# Reading an antibody interface on ExbD

A tyrosine at the start of a helix is the landmark of this site on ExbD, a biopolymer transport protein from Burkholderiales. Strands and loops flank the helix, and the binder is an antibody Fv. All structures and outcomes here are computed, with no affinity measured.

Target: MAQGVKVDLPQAKALNEDKPPIAVSFARDGKAYVGKTAVDATQLLPAIEREASGDRTRRVEIRGDKALAYGRVIEAMGEISAAGYGRIALVSEPPGGQ

Starting design: VH: EVQLVESGGGLVQPGRSLRLSCTTSGFTFSVHFISWFRQAPGKGLEWVGFILLKAVDGTAEYAAFVKGRFTISRDDSRSIAYLQMTSLKPEDTAVYYCSRLDLKKEPKEYWGQGTLVTVSS VL: DILMTQTPLSLSVTPGQPASISCKSSQSLLDSFGYTLLYWYLQKPGQSPQLLIYEDSNRASGVPERFSGSGSGTDFTLKIRRVEAEDVGVYYCMQASLSTHTFGQGTKVEIK

Predicted starting complex, target first:
């Protein structure tokens, strides 16, 4: 159970625990983003996989306008979960936010 | 093949509690959210709430008229969703349905047959 | 909360004739990806509801071609080109979002 197993130092564990979640955003302008990168539907999961660098224990944080992004958020959630990401947070943003 | 079966309905006095179960089969429960709806006798359909995937820590949303009184939960190991109802009122009298939305390109919704809850003195 | 208003609330139709049901929402149902989050359901007598139309205009699997949906941001229409006896029941529109789902009042369709 050696998360951050590089010699079990607090620094290694802190690095693992401090890794930011992979941010997936659904903006009001009709674009989706993984981090800073704009993606379409076919590139969403590949971009997440690149950001995760093979680490499916990374947290994924889905950000969006709950009133406007229902279908895309729900589909993305299922797709990301089916790919093996078991730690997904859904963060509601104010209307008009990005 | 896909089935959802509601159970646990019955007659209950105002102010009491009741737990409904939505027993599912024929699909991978863990990657689907489950919705609860209700229909009072002779009235229209109302949304009660839903519970999202296990991967989203089972986040749930509720209609305003049940918020604080109803709790939706899920047990993925048994493929069951629950609706825990407390502080029941006569206006909660309804047939309660659970449903699974299919969010794929060509969605198929699946609904149970419903279970009747009657809140009356 | 989003209000969904259906008209008419009751409709009596001669078999083979068209039927049209209106649904109006209190605010736009168009999401940021161009999907219109409006759904139509039919509840036949003694049965659970069934999905007819998803995302404004798409027929659900197994739904006959005589059913069609159309609309814009706040005004939606379900049409049945030639009503059949099996189409009897109550029709509901519904909006969906990550925070709420809201049904219209329902439209009862009967054969006359």
């Amino acid at each position: 159970m050696a998360q951050g197993v590089k010699v079990d130092l607090p620094q290694a564990k802190a690095l693992n625990e401090d890794k930011p979640p992979i941010a997936v955003s659904f903006a009001r302008d009709g674009k989706a983003y993984v981090g800073k990168t704009a993606v379409d539907a076919t590139q969403l999961l590949p971009a997440i996989e690149r950001e995760a660098s093979g680490d499916r224990t990374r947290r994924v944080e889905i950000r969006g306008d709950k009133a406007l992004a229902y279908g895309r958020v729900i589909e993305a959630m299922g797709e990301i979960s089916a790919a093996g990401y078991g730690r997904i947070a859904l963060v509601s943003e104010p209307p008009g936010g990005q | 093949e896909v089935q959802l079966v509601e159970s646990g309905g019955g007659l209950v006095q105002p102010g009491r509690s009741l737990r409904l179960s939505c027993t599912t089969s024929g699909f991978t429960f863990s990657v689907h959210f489950i919705s609860w709806f209700r229909q009072a006798p002779g009235k229209g359909l109302e949304w009660v709430g839903f519970i999202l995937l296990k991967a989203v820590d089972g986040t749930a949303e509720y209609a305003a008229f049940v918020k604080g009184r109803f709790t939706i939960s899920r047990d993925d190991s048994r493929s069951i969703a629950y609706l825990q109802m407390t502080s029941l009122k006569p206006e909660d009298t309804a047939v309660y349905y659970c449903s699974r939305l299919d969010l794929k390109k060509e969605p198929k919704e699946y609904w149970g047959q419903g279970t009747l809850v009657t809140v009356s003195s | 909360d989003i209000l969904m208003t259906q008209t008419p609330l009751s409709l009596s139709v001669t078999p083979g004739q068209p039927a049209s049901i209106s649904c109006k929402s209190s605010q736009s149902l168009l999401d940021s990806f161009g999907y219109t989050l409006l759904y139509w359901y039919l509840q036949k007598p003694g049965q659970s509801p069934q999905l007819l139309i998803y995302e404004d205009s798409n027929r659900a699997s197994g739904v006959p071609e005589r059913f069609s949906g159309s609309g814009s941001g706040t005004d939606f229409t379900l049409k049945i080109r030639r009503v059949e006896a099996e189409d009897v029941g109550v029709y509901y529109c519904m909006q969906a979002s990550l925070s709420t789902h809201t049904f219209g009042q329902g439209t009862k369709v009967e054969i006359k």

Numbering is sequential along each chain. Binder residues are marked heavy or light, and unmarked residues belong to the target. Each step modifies the running best, initially the starting design.

## Step 1: heavy A55S + light F33Y + light A96N

Heavy A55 touches G86 and I88 and makes a backbone hydrogen bond with I88. Light F33 lies against F26, G30 and K31, and light A96 against Y70.

The variant is a much poorer predicted binder, with no reliable placement on the target. All three substitutions add polar groups, which may be costly to bury.

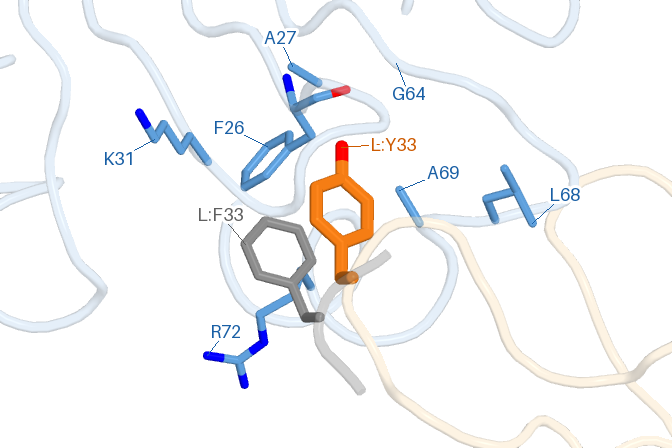
Light F33Y near F26, K31 and R72, with the old side chain gray, the new one orange and target residues blue. Each close-up shows one of several predicted models, with close polar atoms joined by dashes; the text goes by what most predictions agree on, which may be fewer bonds.

## Step 2: light F33M + light L37A

Both positions lie in CDR-L1, where light F33 meets F26, G30 and K31 and light L37 only grazes Y70.

This pair is predicted to bind more tightly and becomes the running best. Light M33 keeps F26, and light A37 rests on A69. Heavy F33 gains M77 as heavy L52 loses it. A flexible methionine and a smaller neighbour may help the loop settle, though their effects cannot be separated.

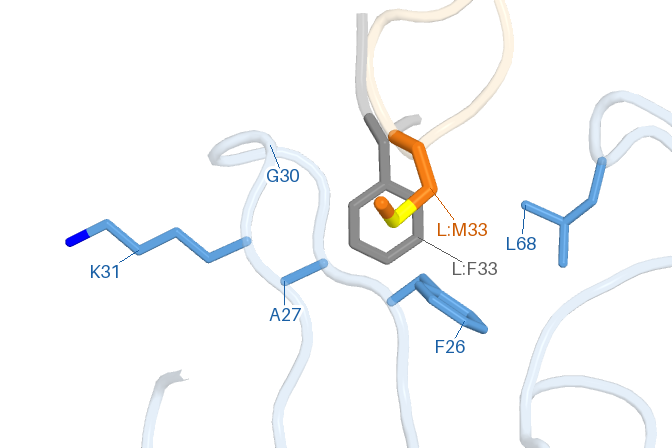
Light F33M beside F26, G30 and K31.

## Step 3: heavy F33L + heavy A55I + light E55D

Heavy F33 spans Y70, I74 and M77, heavy A55 sits against G86 and I88, and light E55 forms a salt bridge with R72.

Predicted binding is far weaker. Heavy L33 misses M77, and heavy I55 reaches S81 but loses the backbone bond to I88. Light D55 retains the salt bridge, so the heavy-chain losses seem the likelier cause.

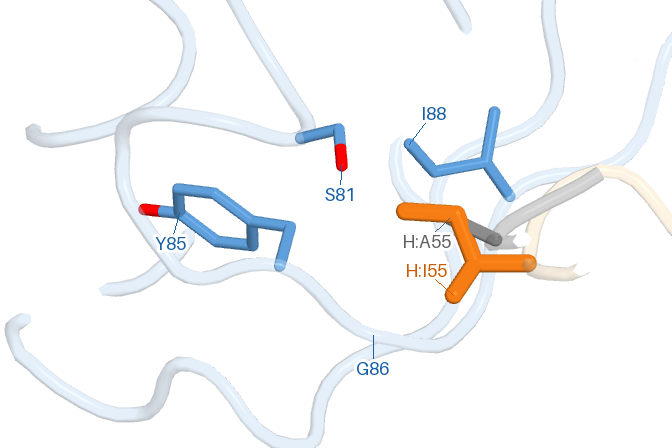
Heavy A55I among S81, G86 and I88.

## Step 4: light S99Q + light T100S

In CDR-L3, light S99 touches K66 and bonds to it backbone to backbone. Light T100 has no persistent target contact.

The result is a better predicted binder, and both substitutions are kept. Light Q99 makes the same contacts and light S100 still makes none, leaving the gain unexplained.

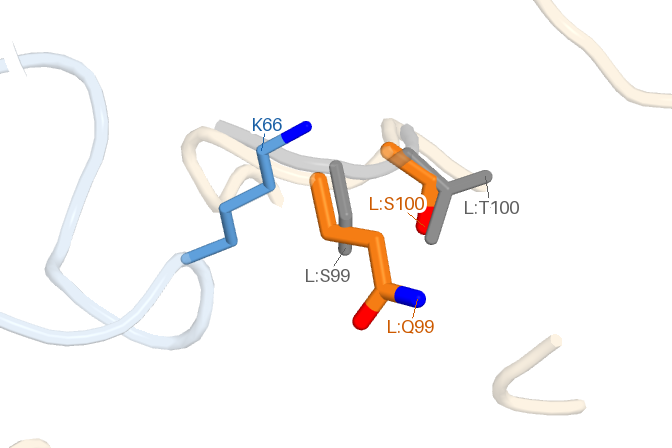
Light S99Q + light T100S near K66.

## Step 5: heavy L53F + light S97T + light H101L

Heavy L53 touches M77, and light H101 touches Y70. Light S97 rests on A67 and hydrogen-bonds to the K66 backbone.

The trio is predicted to bind more tightly and is carried forward. Heavy F53 covers M77, G78 and S81, plausibly because glycine leaves room for a ring against the helix. Light L101 keeps Y70, while light T97 keeps A67 but loses its hydrogen bond. Elsewhere, heavy L103 gains Y70 and light S32 bonds to the A27 backbone. Broader nonpolar packing may explain the shared gain.

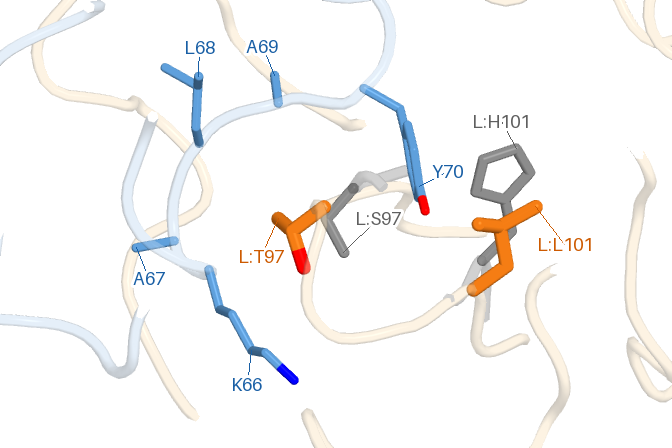
Light S97T + light H101L beside K66, A67 and Y70.

## Step 6: heavy V56L + light A37S + light L98P

Heavy V56 contacts M77 and I88, and light A37 contacts A69. Light L98 nestles among K66, L68, Y70, V73, L90 and S92, with backbone bonds to K66 and L68.

The variant is predicted to bind far more weakly, and no dependable pose emerges. Proline is a natural suspect, since it lacks a backbone NH and cannot match leucine's reach, but it is not tested alone.

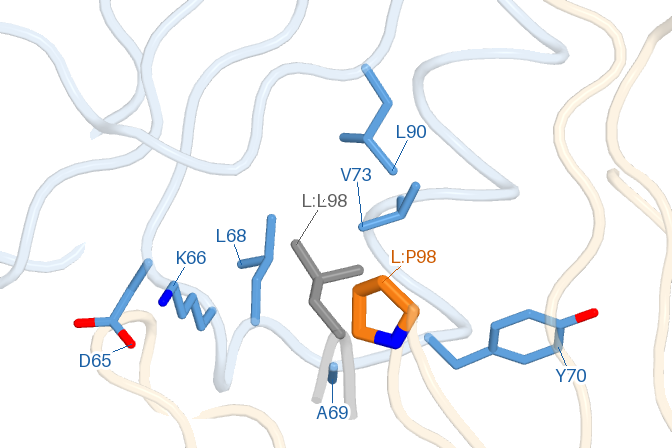
Light L98P among K66, L68, Y70, V73 and L90.

## Step 7: heavy P107G + light D56A

Neither heavy P107, in CDR-H3, nor light D56, in CDR-L2, touches the target consistently.

A much poorer predicted binder results. The new residues also stay clear of the target, and the small contact shifts elsewhere explain little. Glycine may loosen a loop that proline holds in shape.

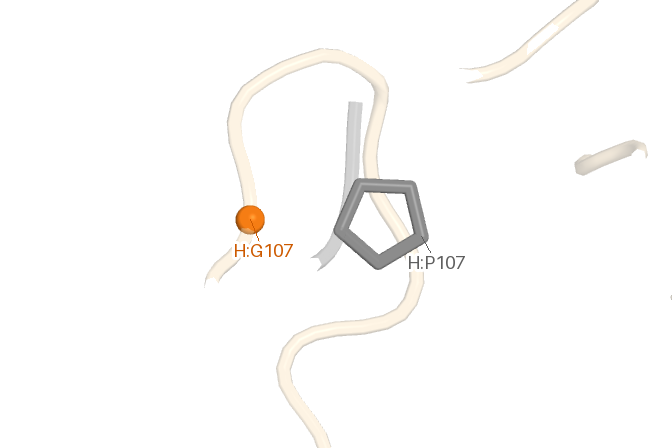
Heavy P107G, with no target residue close enough to draw.

## Step 8: heavy A55Y + heavy K104Y

Heavy A55 touches G86 and bonds to the I88 backbone, while heavy K104 lies against E75.

These tyrosines give a poorer predicted binder. Heavy Y55 touches G86 and R87 but loses the backbone bond. Heavy Y104 adds G71 while giving up a positive charge beside acidic E75. Either loss could outweigh the added packing.

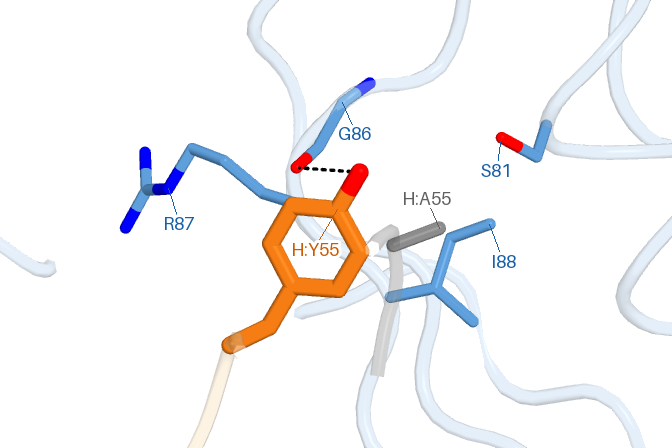
Heavy A55Y near G86, R87 and I88.

## Step 9: heavy L52I + light A37L

Heavy L52 rests on M77, and light A37 on A69.

Binding is predicted to be much weaker. Heavy I52 meets L90 instead, and heavy V56 also leaves M77, suggesting that CDR-H2 slips. Light L37 still touches A69, but its bulk may displace CDR-L1: light D31 loses L68, and light S32 loses its bond to A27.

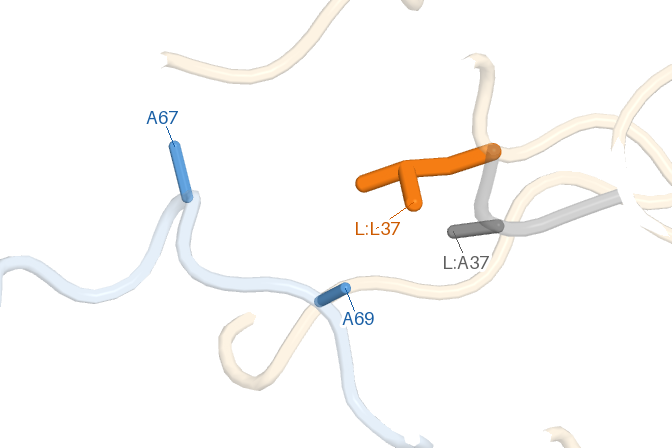
Light A37L beside A67 and A69.

## Step 10: heavy V56R + light Y39D

Heavy V56 bridges hydrophobic M77 and I88. Light Y39 has no lasting target contact.

The charged variant is a far poorer predicted binder. Its pose shifts, heavy R56 ends up near the like-charged R59, and heavy A55 loses its bond to I88. Repulsion and lost packing probably contribute, although light D39 could also disturb the antibody itself.

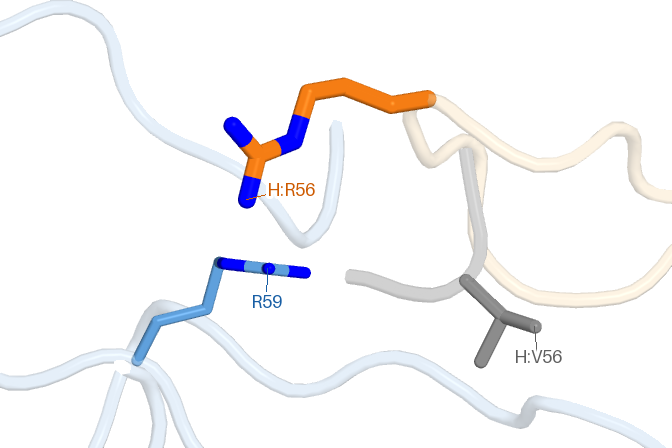
Heavy V56R near R59.

## Step 11: light A37L + light T97D

Light A37 and light T97 sit against A69 and A67, respectively.

This combination is predicted to bind much more weakly. Light D97 leaves A67 and merely brushes Y70, and light A96 loses its backbone bond to Y70. Light L37 keeps A69, but the bond from light S32 to A27 disappears as in step 9, consistent with crowding in CDR-L1.

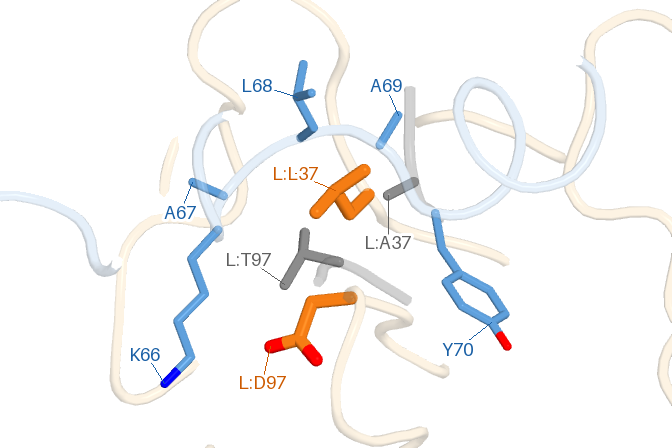
Light T97D + light A37L near A67, A69 and Y70.

## Step 12: heavy F33W + light L98R

Heavy F33 touches I74. Light L98 occupies the pocket lined by L68, Y70, V73 and L90.

The larger residues make a poorer predicted binder. Heavy W33 keeps I74, while light R98 retains most contacts and adds hydrogen bonds to S92 and the backbones of G64 and V91. These may not repay burying a charge. Heavy L52 also loses M77, and heavy L103 loses Y70.

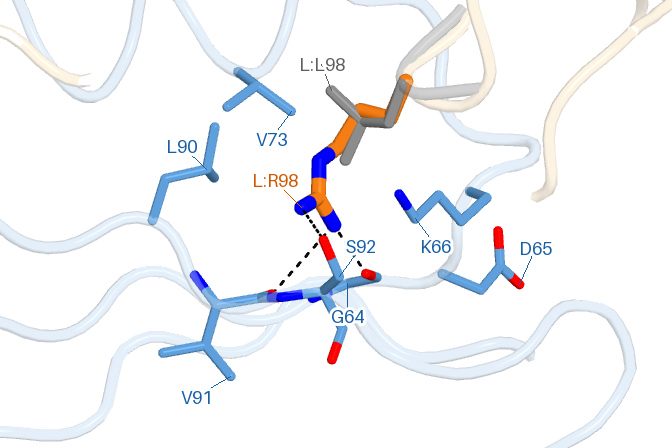
Light L98R among G64, V73, L90, V91 and S92.

## Step 13: heavy L52M + light T97Y

Heavy L52 contacts M77, and light T97 contacts A67.

Predicted affinity falls sharply. Yet heavy M52 adds I74, and light Y97 spreads across A67, L68 and A69. The contacts do not explain the decline, and they show that touching more of the target need not mean fitting it better.

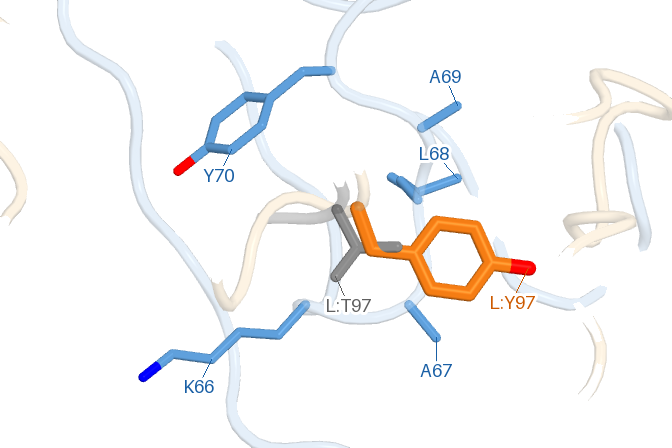
Light T97Y alongside A67, L68 and A69.

## Step 14: heavy F50A + heavy F53L + light T97S

Heavy F50 lies against Y70, heavy F53 covers M77, G78 and S81, and light T97 meets A67.

The variant is predicted to bind more weakly. Heavy A50 hardly reaches Y70, heavy L53 keeps only M77, and light S97 stays on A67. Removing both rings probably leaves the helix less well covered.

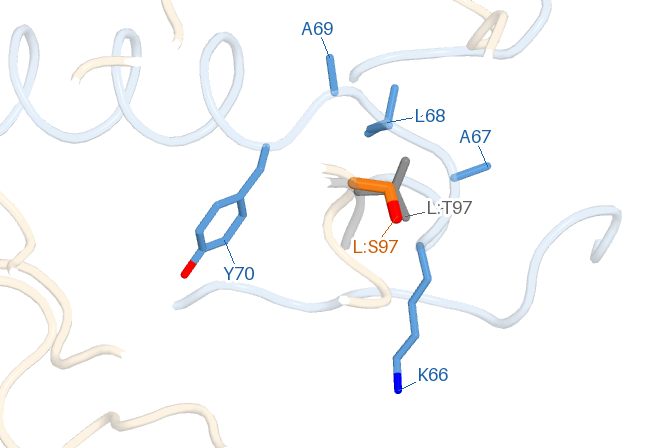
Light T97S beside K66 and A67.

## Step 15: heavy F33M + heavy A55N + light M33I

Heavy F33 touches I74, and heavy A55 sits at G86 and I88. Light M33 now reaches F26, G30 and K31.

This is a poorer predicted binder. Heavy M33 keeps I74, and heavy N55 preserves the backbone bond while adding a hydrogen bond to S81. Light I33 trades F26 and K31 for R72, so lost packing on F26 is one possible cause.

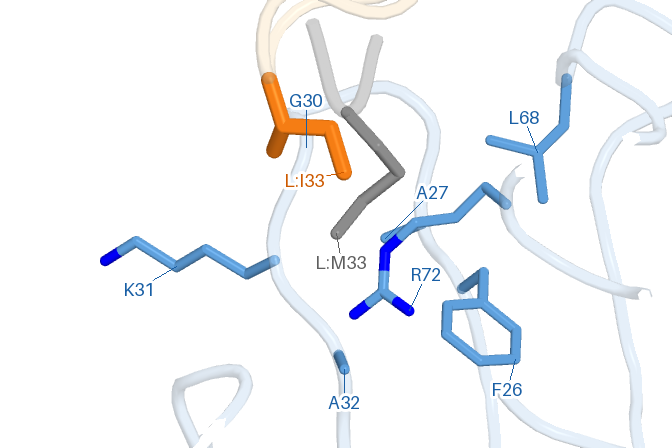
Light M33I near F26, G30, K31 and R72.

## Step 16: heavy A55V + heavy L103P

Heavy A55 touches G86 and bonds to I88, while heavy L103 leans on Y70.

The pair is predicted to bind far more weakly. Heavy V55 keeps both interactions, but heavy P103 contacts E75 instead of Y70. Proline may reshape CDR-H3, though a cost from valine cannot be excluded.

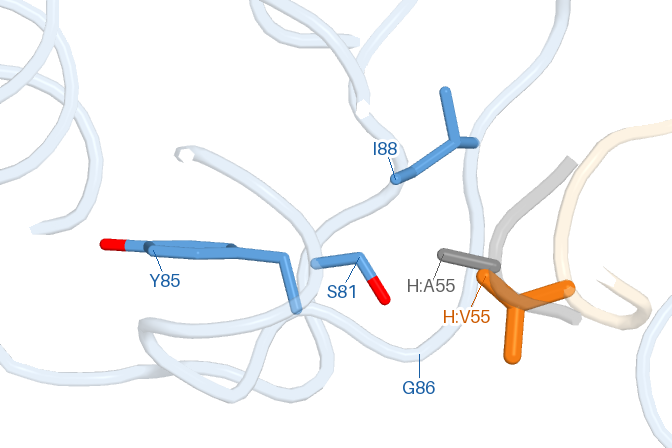
Heavy A55V near G86 and I88.

## Step 17: heavy A55V + heavy V56I + light T97I

Heavy A55 and heavy V56 together engage M77, G86 and I88. Light T97 touches A67.

The outcome is a much poorer predicted binder. Heavy V55 loses steady contact, and heavy I56 moves to R87. Light I97 adds L68 and A69, but neighbouring light L98 loses L90 and its bond to K66. Extra bulk appears to unseat both loops.

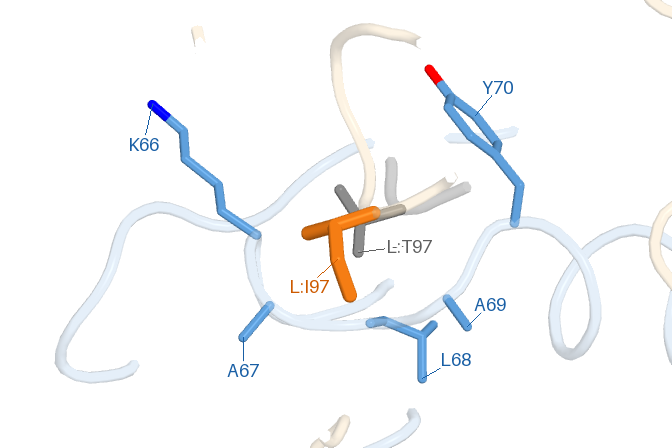
Light T97I beside A67, L68 and A69.

## What this target wants

The overall best design comes from step 5 and includes the substitutions of steps 2 and 4. It is a far better predicted binder than the start, with a confidently modelled interface.

Best design: VH: EVQLVESGGGLVQPGRSLRLSCTTSGFTFSVHFISWFRQAPGKGLEWVGFILFKAVDGTAEYAAFVKGRFTISRDDSRSIAYLQMTSLKPEDTAVYYCSRLDLKKEPKEYWGQGTLVTVSS VL: DILMTQTPLSLSVTPGQPASISCKSSQSLLDSMGYTALYWYLQKPGQSPQLLIYEDSNRASGVPERFSGSGSGTDFTLKIRRVEAEDVGVYYCMQATLQSLTFGQGTKVEIK

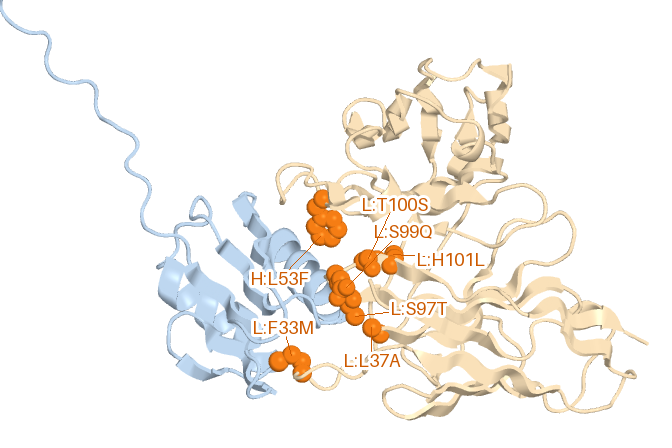
The whole complex, with the target pale blue, the binder pale orange and side chains that differ from the start as orange spheres.

The predictions favor nonpolar cover for the helix. Heavy F50, heavy L103 and light L101 surround Y70, heavy F33 meets I74, and heavy L52, F53 and V56 gather on M77. Beside Y70, they favor leucine at light 98, filling the pocket while its backbone bonds to K66 and L68.

At the margins, they favor flexible methionine at light 33 against F26, and compact residues elsewhere: alanine at light 37, threonine at light 97, and alanine at heavy 55, whose backbone pairs with I88.

They disfavor designs with added bulk at those compact positions, arginine at heavy 56 or light 98, or proline changes in CDR-H3 and CDR-L3. Because every step combines substitutions, these preferences remain inferences about the individual positions.